Engineer: The target is a bacterial TerB family tellurite resistance protein: MDEFTRRKLCRLIAGVVVVDDDLDPAEDAFINNLLKKFELGSEERDALFPIMDGDEAARELMTFPEAVRGEAFGILVEAAAADKKYATEERVFLERVAEVIGVPKAELDKMMEKALAG

The starting minibinder is: SSRRERARQLRFMMRILYGIASVFKLPDDPEGKRAIEKLREFLRIDDAEFSPGQIEEIKEVIREVASFLIEKTSDEFVRILLEAILESV

Backbone model:
Amino acid sequence: MDEFTRRKLCRLIAGVVVVDDDLDPAEDAFINNLLKKFELGSEERDALFPIMDGDEAARELMTFPEAVRGEAFGILVEAAAADKKYATEERVFLERVAEVIGVPKAELDKMMEKALAG
Amino acid sequence: SSRRERARQLRFMMRILYGIASVFKLPDDPEGKRAIEKLREFLRIDDAEFSPGQIEEIKEVIREVASFLIEKTSDEFVRILLEAILESV
């Protein structure tokens, strides 16, 4: 996986983390302090912490080389599973991504079970 | 403002760090691997249950992982995230 693809994947991970946390003031405070400290605007905020749904994330994954798309999705699932709190919003997000990129729901469920166990 | 808000902020930073660490695949660096595994262990604990001692340990693990990852990336996007985490801890 080349460096450009890694950056895109890190952006997707930040997006999954943000969608999982609803309206948490502590996260907003961290993001706002970051933007203020580095003198960044709304464009940079959207680049760092994209607010995206499963369709938008799937479109981003479809820009990845096909040979690494499965690996990239597996990393996204692992990042989502790290927090054992596997929220409904996160599940809906990942299920939609899997549907668009062609990963059967049963396969996603196995990936998630393995990641939650490990 | 509260200790609970701080614990949730630390969890948010740990989730981002763990995700970034997964992208870089550092299986052959035992010090980096150990720090990342500590991150994962803390993520499995409810942030409402973090003791003051655990909060201090989490800060140290966050610093260790973020500093390690900064050495592994040349990408400005990833670097800004890591530097912001280090300065917020």
């Amino acid at each position: 996986m080349d460096e450009f693809t890694r950056r895109k994947l890190c952006r997707l991970i930040a997006g999954v983390v943000v969608v999982d946390d609803d309206l948490d003031p502590a996260e907003d405070a961290f993001i706002n302090n970051l933007l203020k400290k580095f003198e960044l605007g709304s464009e940079e905020r959207d680049a760092l912490f994209p607010i995206m749904d499963g369709d938008e994330a799937a479109r981003e994954l479809m820009t990845f080389p096909e040979a690494v798309r499965g690996e990239a999705f597996g990393i996204l699932v692992e990042a989502a599973a790290a927090d054992k709190k596997y929220a409904t919003e996160e599940r809906v997000f990942l299920e939609r991504v899997a549907e668009v990129i062609g990963v059967p729901k049963a396969e996603l469920d196995k990936m998630m079970e393995k990641a939650l166990a490990g | 403002s509260s200790r609970r808000e701080r614990a949730r902020q630390l969890r948010f930073m740990m989730r981002i760090l763990y995700g970034i660490a997964s992208v870089f695949k550092l299986p052959d660096d035992p010090e980096g691997k150990r720090a990342i595994e500590k991150l994962r262990e803390f993520l499995r604990i409810d942030d409402a249950e973090f003791s003051p001692g655990q909060i201090e340990e989490i800060k140290e693990v966050i610093r260790e992982v973020a500093s390690f990852l900064i050495e592994k990336t040349s990408d400005e996007f990833v670097r800004i995230l890591l530097e912001a985490i280090l300065e917020s801890v």

Analyst: All structures and binding changes here come from a computational model, not from measurement.

Engineer: What does R15Y/D46N do to the binder?

Analyst: Predicted binding is far weaker. In the template, meaning the best design so far, R15 on helix 1 forms salt bridges with target D20 and D83, while loop residue D46 only grazes target K85. Losing arginine's charge may be costly, but the swaps come together, and the variant has no reliable pose to inspect.

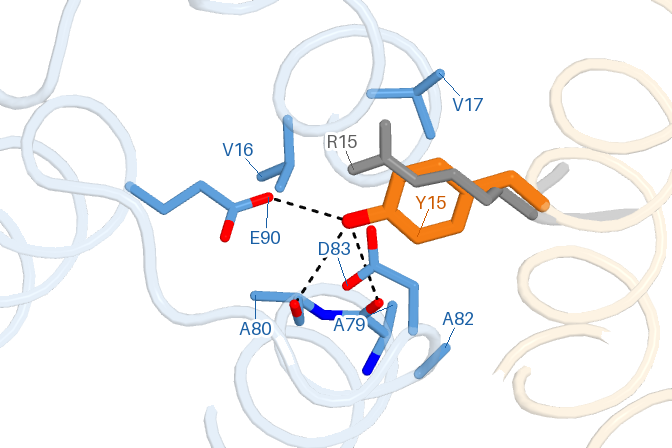
R15Y is shown with the old side chain gray, the new one orange, and target residues including V17, D83 and E90 blue. Dashes in these pictures mark polar contacts in a single prediction; the text goes by what most predictions agree on, which may be fewer bonds.

Engineer: What about G19Y, on helix 1?

Analyst: It is expected to reduce affinity greatly. The glycine lightly touches target I13 and A79. The variant cannot be placed with confidence, so I can only infer that a ring has no room there.

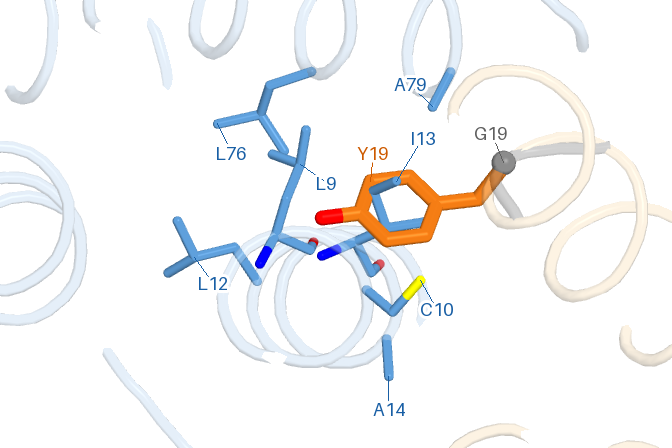
G19Y is overlaid on the earlier design's pose, near target C10, I13 and A79.

Engineer: And L43V/E87M?

Analyst: Predicted binding is about the same. On helix 2, valine keeps leucine's contact with target A82. On helix 4, methionine trades glutamate's salt bridge to target K37 for contact with target F38. The template stays.

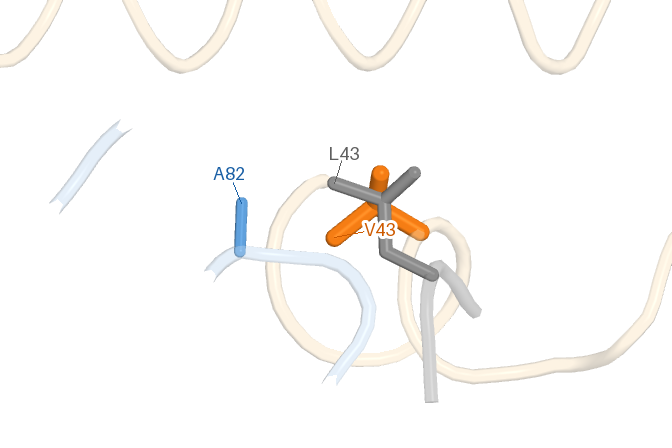
L43V is shown beside target A82.

Engineer: How does the loop swap D47N fare?

Analyst: Expected affinity hardly changes. The salt bridge to target K85 disappears and asparagine finds no steady partner, which suggests that this charge pair contributes little.

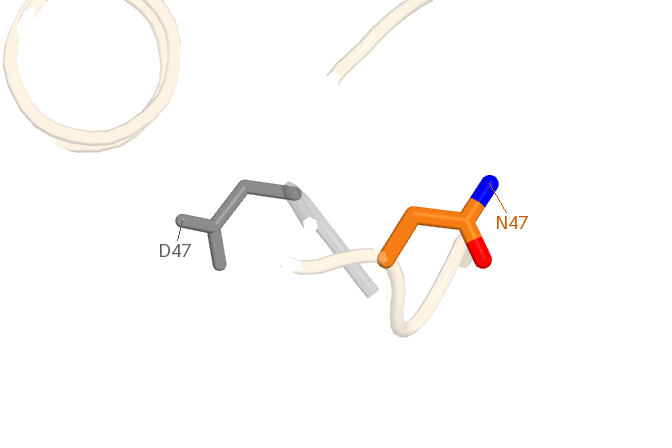
D47N is shown with the old binder laid onto the new pose and no target residue close enough to draw.

Engineer: What happens with R15N/F24L/F77A?

Analyst: That design is expected to be a weaker binder. N15 hydrogen-bonds to target D83 but lacks arginine's salt bridges. L24, on helix 1, scarcely reaches target R6, where phenylalanine rests. On helix 4, F77 lies against target R7, R11, A47 and L48, whereas alanine only brushes L48. Any of these losses could matter.

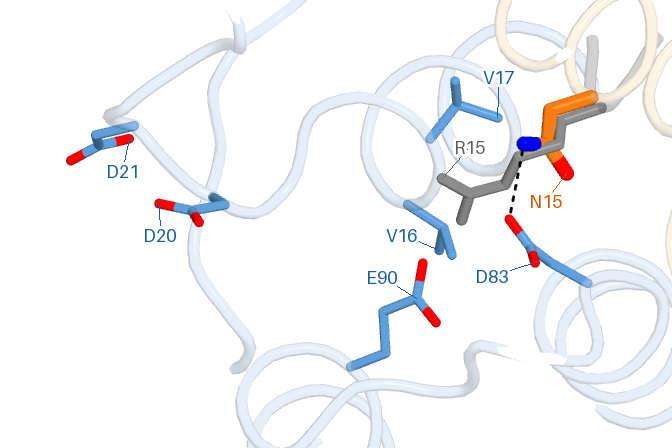
R15N is shown with target V17, D20, D83 and E90.

Engineer: And S88Q, on helix 4?

Analyst: Predicted binding is stronger, and this becomes the template. Serine simply touches target F30. Glutamine keeps that contact and adds hydrogen bonds to the target's F30 backbone and to N33, probably because its longer side chain puts an amide within their reach.

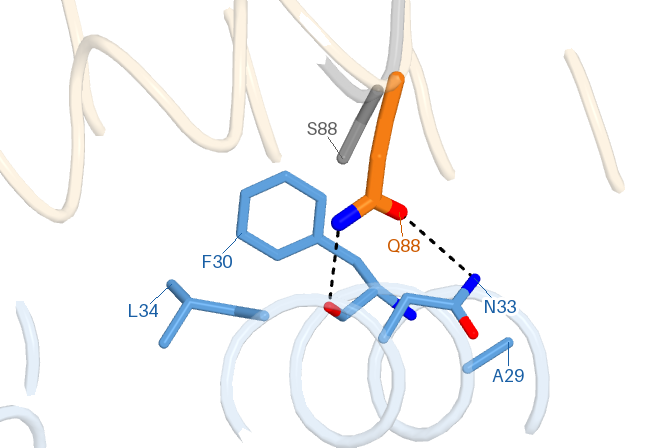
S88Q is shown with target A29, F30, N33 and L34.

Engineer: What does I80F do on the same helix?

Analyst: It is predicted to weaken binding. Isoleucine sits among target L34, F38 and L48, while phenylalanine meets L34, K37 and F38. The patch is largely hydrophobic, but a bulky, rigid ring may fit it poorly.

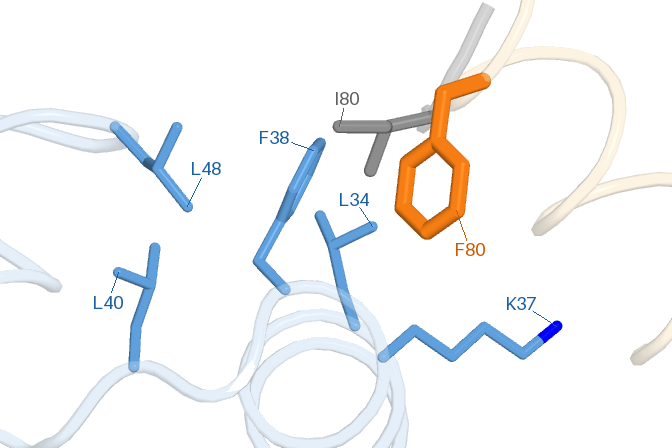
I80F is shown among target L34, K37, F38, L40 and L48.

Engineer: How about M13F/L43M?

Analyst: It is inferior by the score. Position 13, on helix 1, touches target F30 with either side chain, and position 43 shifts from target D83 to A82. Binder R15 also loses its salt bridge to target D20. The contacts do not single out either swap.

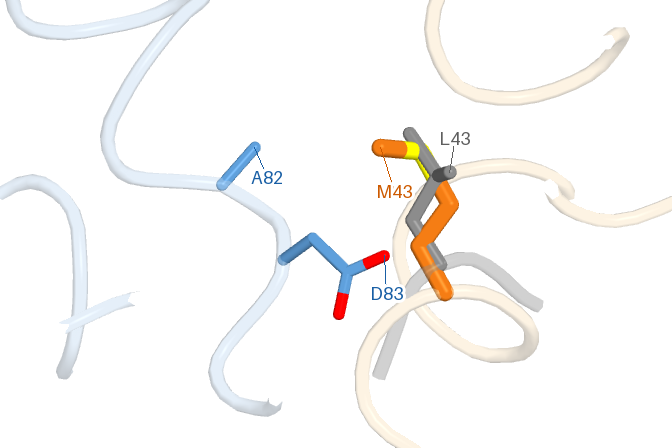
L43M is shown beside target A82 and D83.

Engineer: And I16A/E83R?

Analyst: The pair is expected to reduce affinity sharply. I16, on helix 1, nestles against target A14 and V17, while alanine makes no lasting contact. Position 83, on helix 4, touches target F38 either way. Lost hydrophobic packing is a plausible cause, though the charge reversal may contribute.

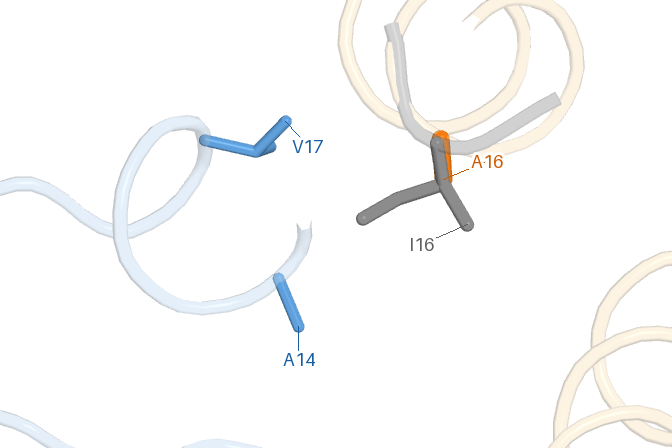
I16A is shown with target A14 and V17.

Engineer: What comes of F12R/D47N/I80L?

Analyst: It roughly ties with the template by the score, so it is not carried forward. On helix 1, R12 keeps phenylalanine's contacts with target V17, V18 and F30 but loses E27 and I31. New salt bridges to target D21 and D28 may compensate. N47 again drops the bridge to target K85, and L80 keeps target F38 while exchanging L34 and L48 for K37.

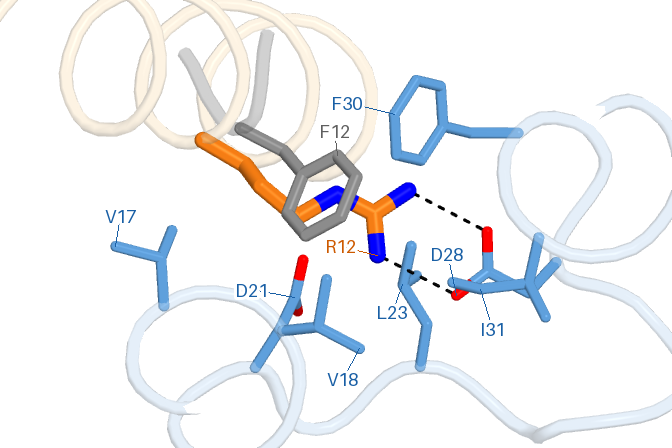
F12R is shown with target V17, V18, D21, D28 and F30.

Engineer: And E5F/T73S/F77Y?

Analyst: This is expected to enhance affinity, and all three swaps join the template. On helix 1, E5 merely skims target A26, whereas phenylalanine covers P25, A26 and A29. Y77 retains the ring's contacts with target R7, R11 and L48, adds C10, and hydrogen-bonds to the L48 backbone. Loop position 73 has no steady contact before or after, so the new nonpolar surface and tyrosine's hydroxyl seem the likelier contributors.

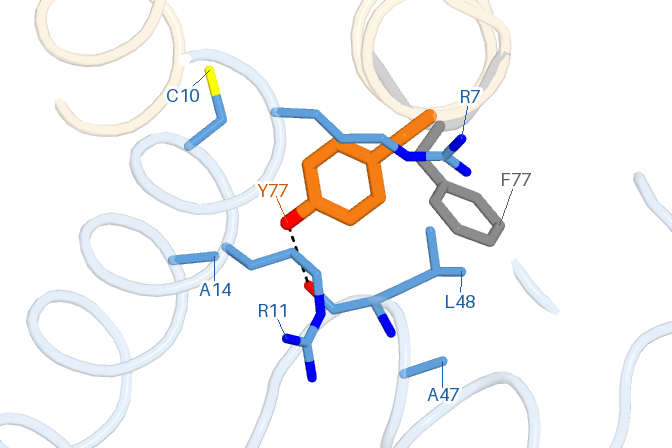
F77Y is shown with target R7, C10, R11 and L48.

Engineer: How does F12L/F24L/Q88M compare?

Analyst: Predicted binding is much weaker. L12 loses the ring's contacts with target V17 and F49, and L24 hardly reaches target R6. M88 still lies against target F30 and N33 but cannot reproduce glutamine's hydrogen bonds. Each swap gives something up, and their effects cannot be separated.

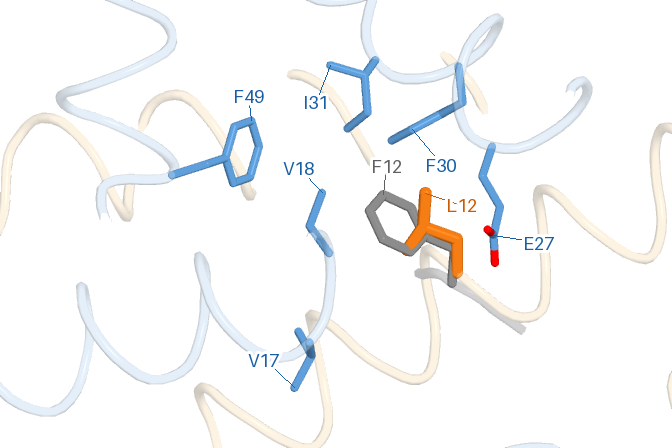
F12L is shown with target V17, V18, E27, F30, I31 and F49.

Engineer: What about R8Q/F12A/V23A, all on helix 1?

Analyst: It is far inferior by the score. Q8 lacks arginine's salt bridge to target D24. A12 only grazes target V17 and E27, leaving the ring's hydrophobic site largely vacant. A23 keeps a backbone hydrogen bond to target R6 and contact with L9, but no longer meets C10. The shorter side chains probably leave too much surface uncovered.

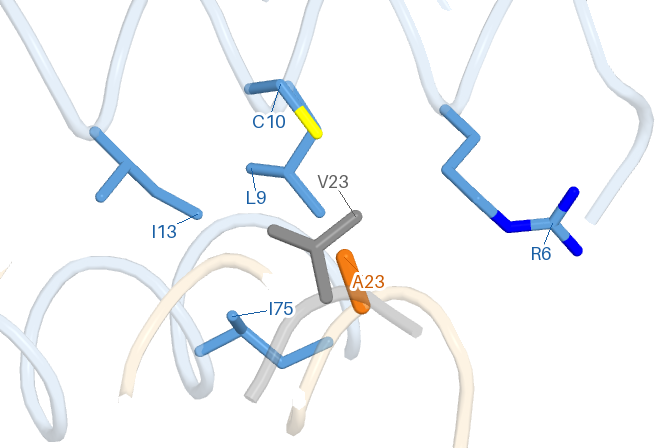
V23A is shown with target R6, L9, C10, I13 and I75.

Engineer: And E64L/S74E?

Analyst: Expected affinity is essentially unchanged, and the template stays. Position 64, on helix 3, has no steady target partner with either residue. Loop position 74 goes from no stable contact to a faint one with target E3.

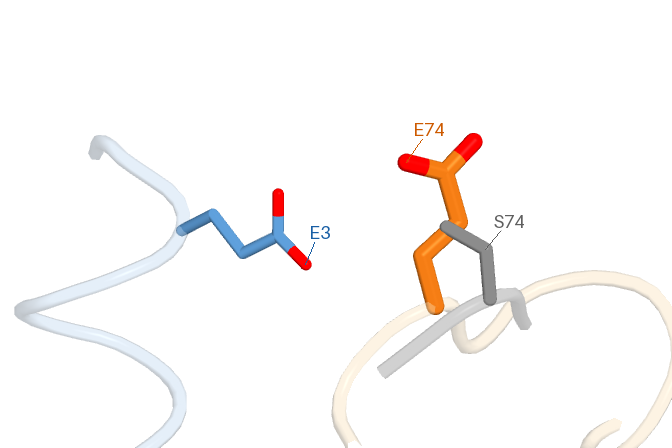
S74E is shown near target E3.

Engineer: What does F12M/L43Q/Q88H do?

Analyst: It is predicted to weaken binding greatly. M12 loses phenylalanine's contacts with target V18 and F30. H88 keeps the hydrogen bond to target N33 but not the one to the F30 backbone. Q43 keeps target A82 and adds D83. A looser hold around target F30 could explain the drop, though no swap is isolated.

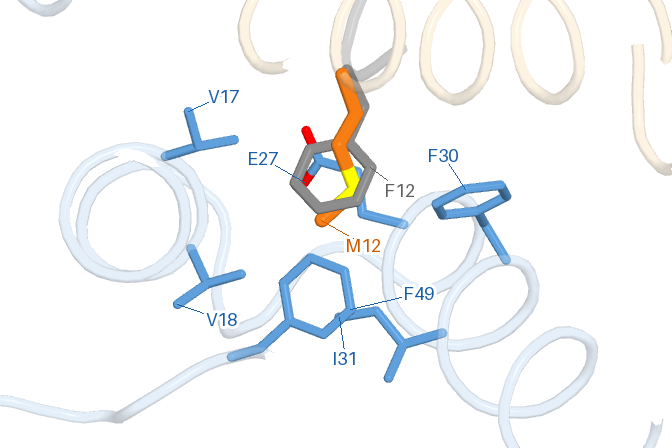
F12M is shown with target V17, V18, F30, I31 and F49.

Engineer: And S22L/F24Y, on helix 1?

Analyst: This design is expected to be a stronger binder and becomes the template. Serine only brushes target I75 and E78, while leucine settles against both and A79. Tyrosine preserves the ring's contact with target R6 and adds a hydrogen bond to target E3. Fuller packing and the new polar contact may both help.

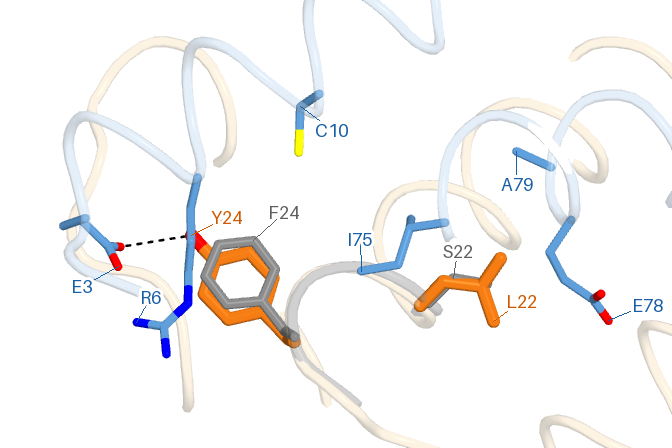
S22L and F24Y are shown with target E3, R6, I75, E78 and A79.

Engineer: Which design is best overall?

Analyst: The one carrying E5F/S22L/F24Y/T73S/F77Y/S88Q. Its predicted binding is far stronger than the starting design's, and its interface is modelled with confidence. Its sequence is: SSRRFRARQLRFMMRILYGIALVYKLPDDPEGKRAIEKLREFLRIDDAEFSPGQIEEIKEVIREVASFLIEKSSDEYVRILLEAILEQV

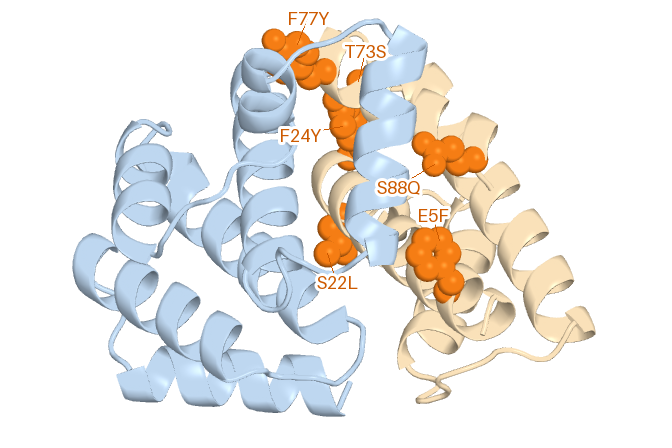
The final complex is shown with the target pale blue, the binder pale orange, and side chains that differ from the start as orange spheres.

Engineer: So what does this target want from a binder?

Analyst: The predictions favor an interface carried mainly by binder helices 1 and 4. Hydrophobic F12 and I16 cover the target's patch around V17 and F49, with F5 and L22 extending the nonpolar contact, and positively charged R15 faces acidic target residues. They also favor side chains that keep their packing while adding hydrogen bonds: glutamine at 88 and tyrosine at 24 and 77. Only Q88's benefit is shown by a swap made alone.

The predictions argue against tyrosine in place of G19 and phenylalanine at 80. Designs that replace R15, or shrink 16, 24 or 77, also fare poorly, though always with other swaps present. So do those with leucine, methionine or alanine at 12, while arginine is tolerated there in one combination, perhaps because it reaches nearby target aspartates. Binder positions 47, 64, 74 and 87 accept the swaps tried with little predicted effect.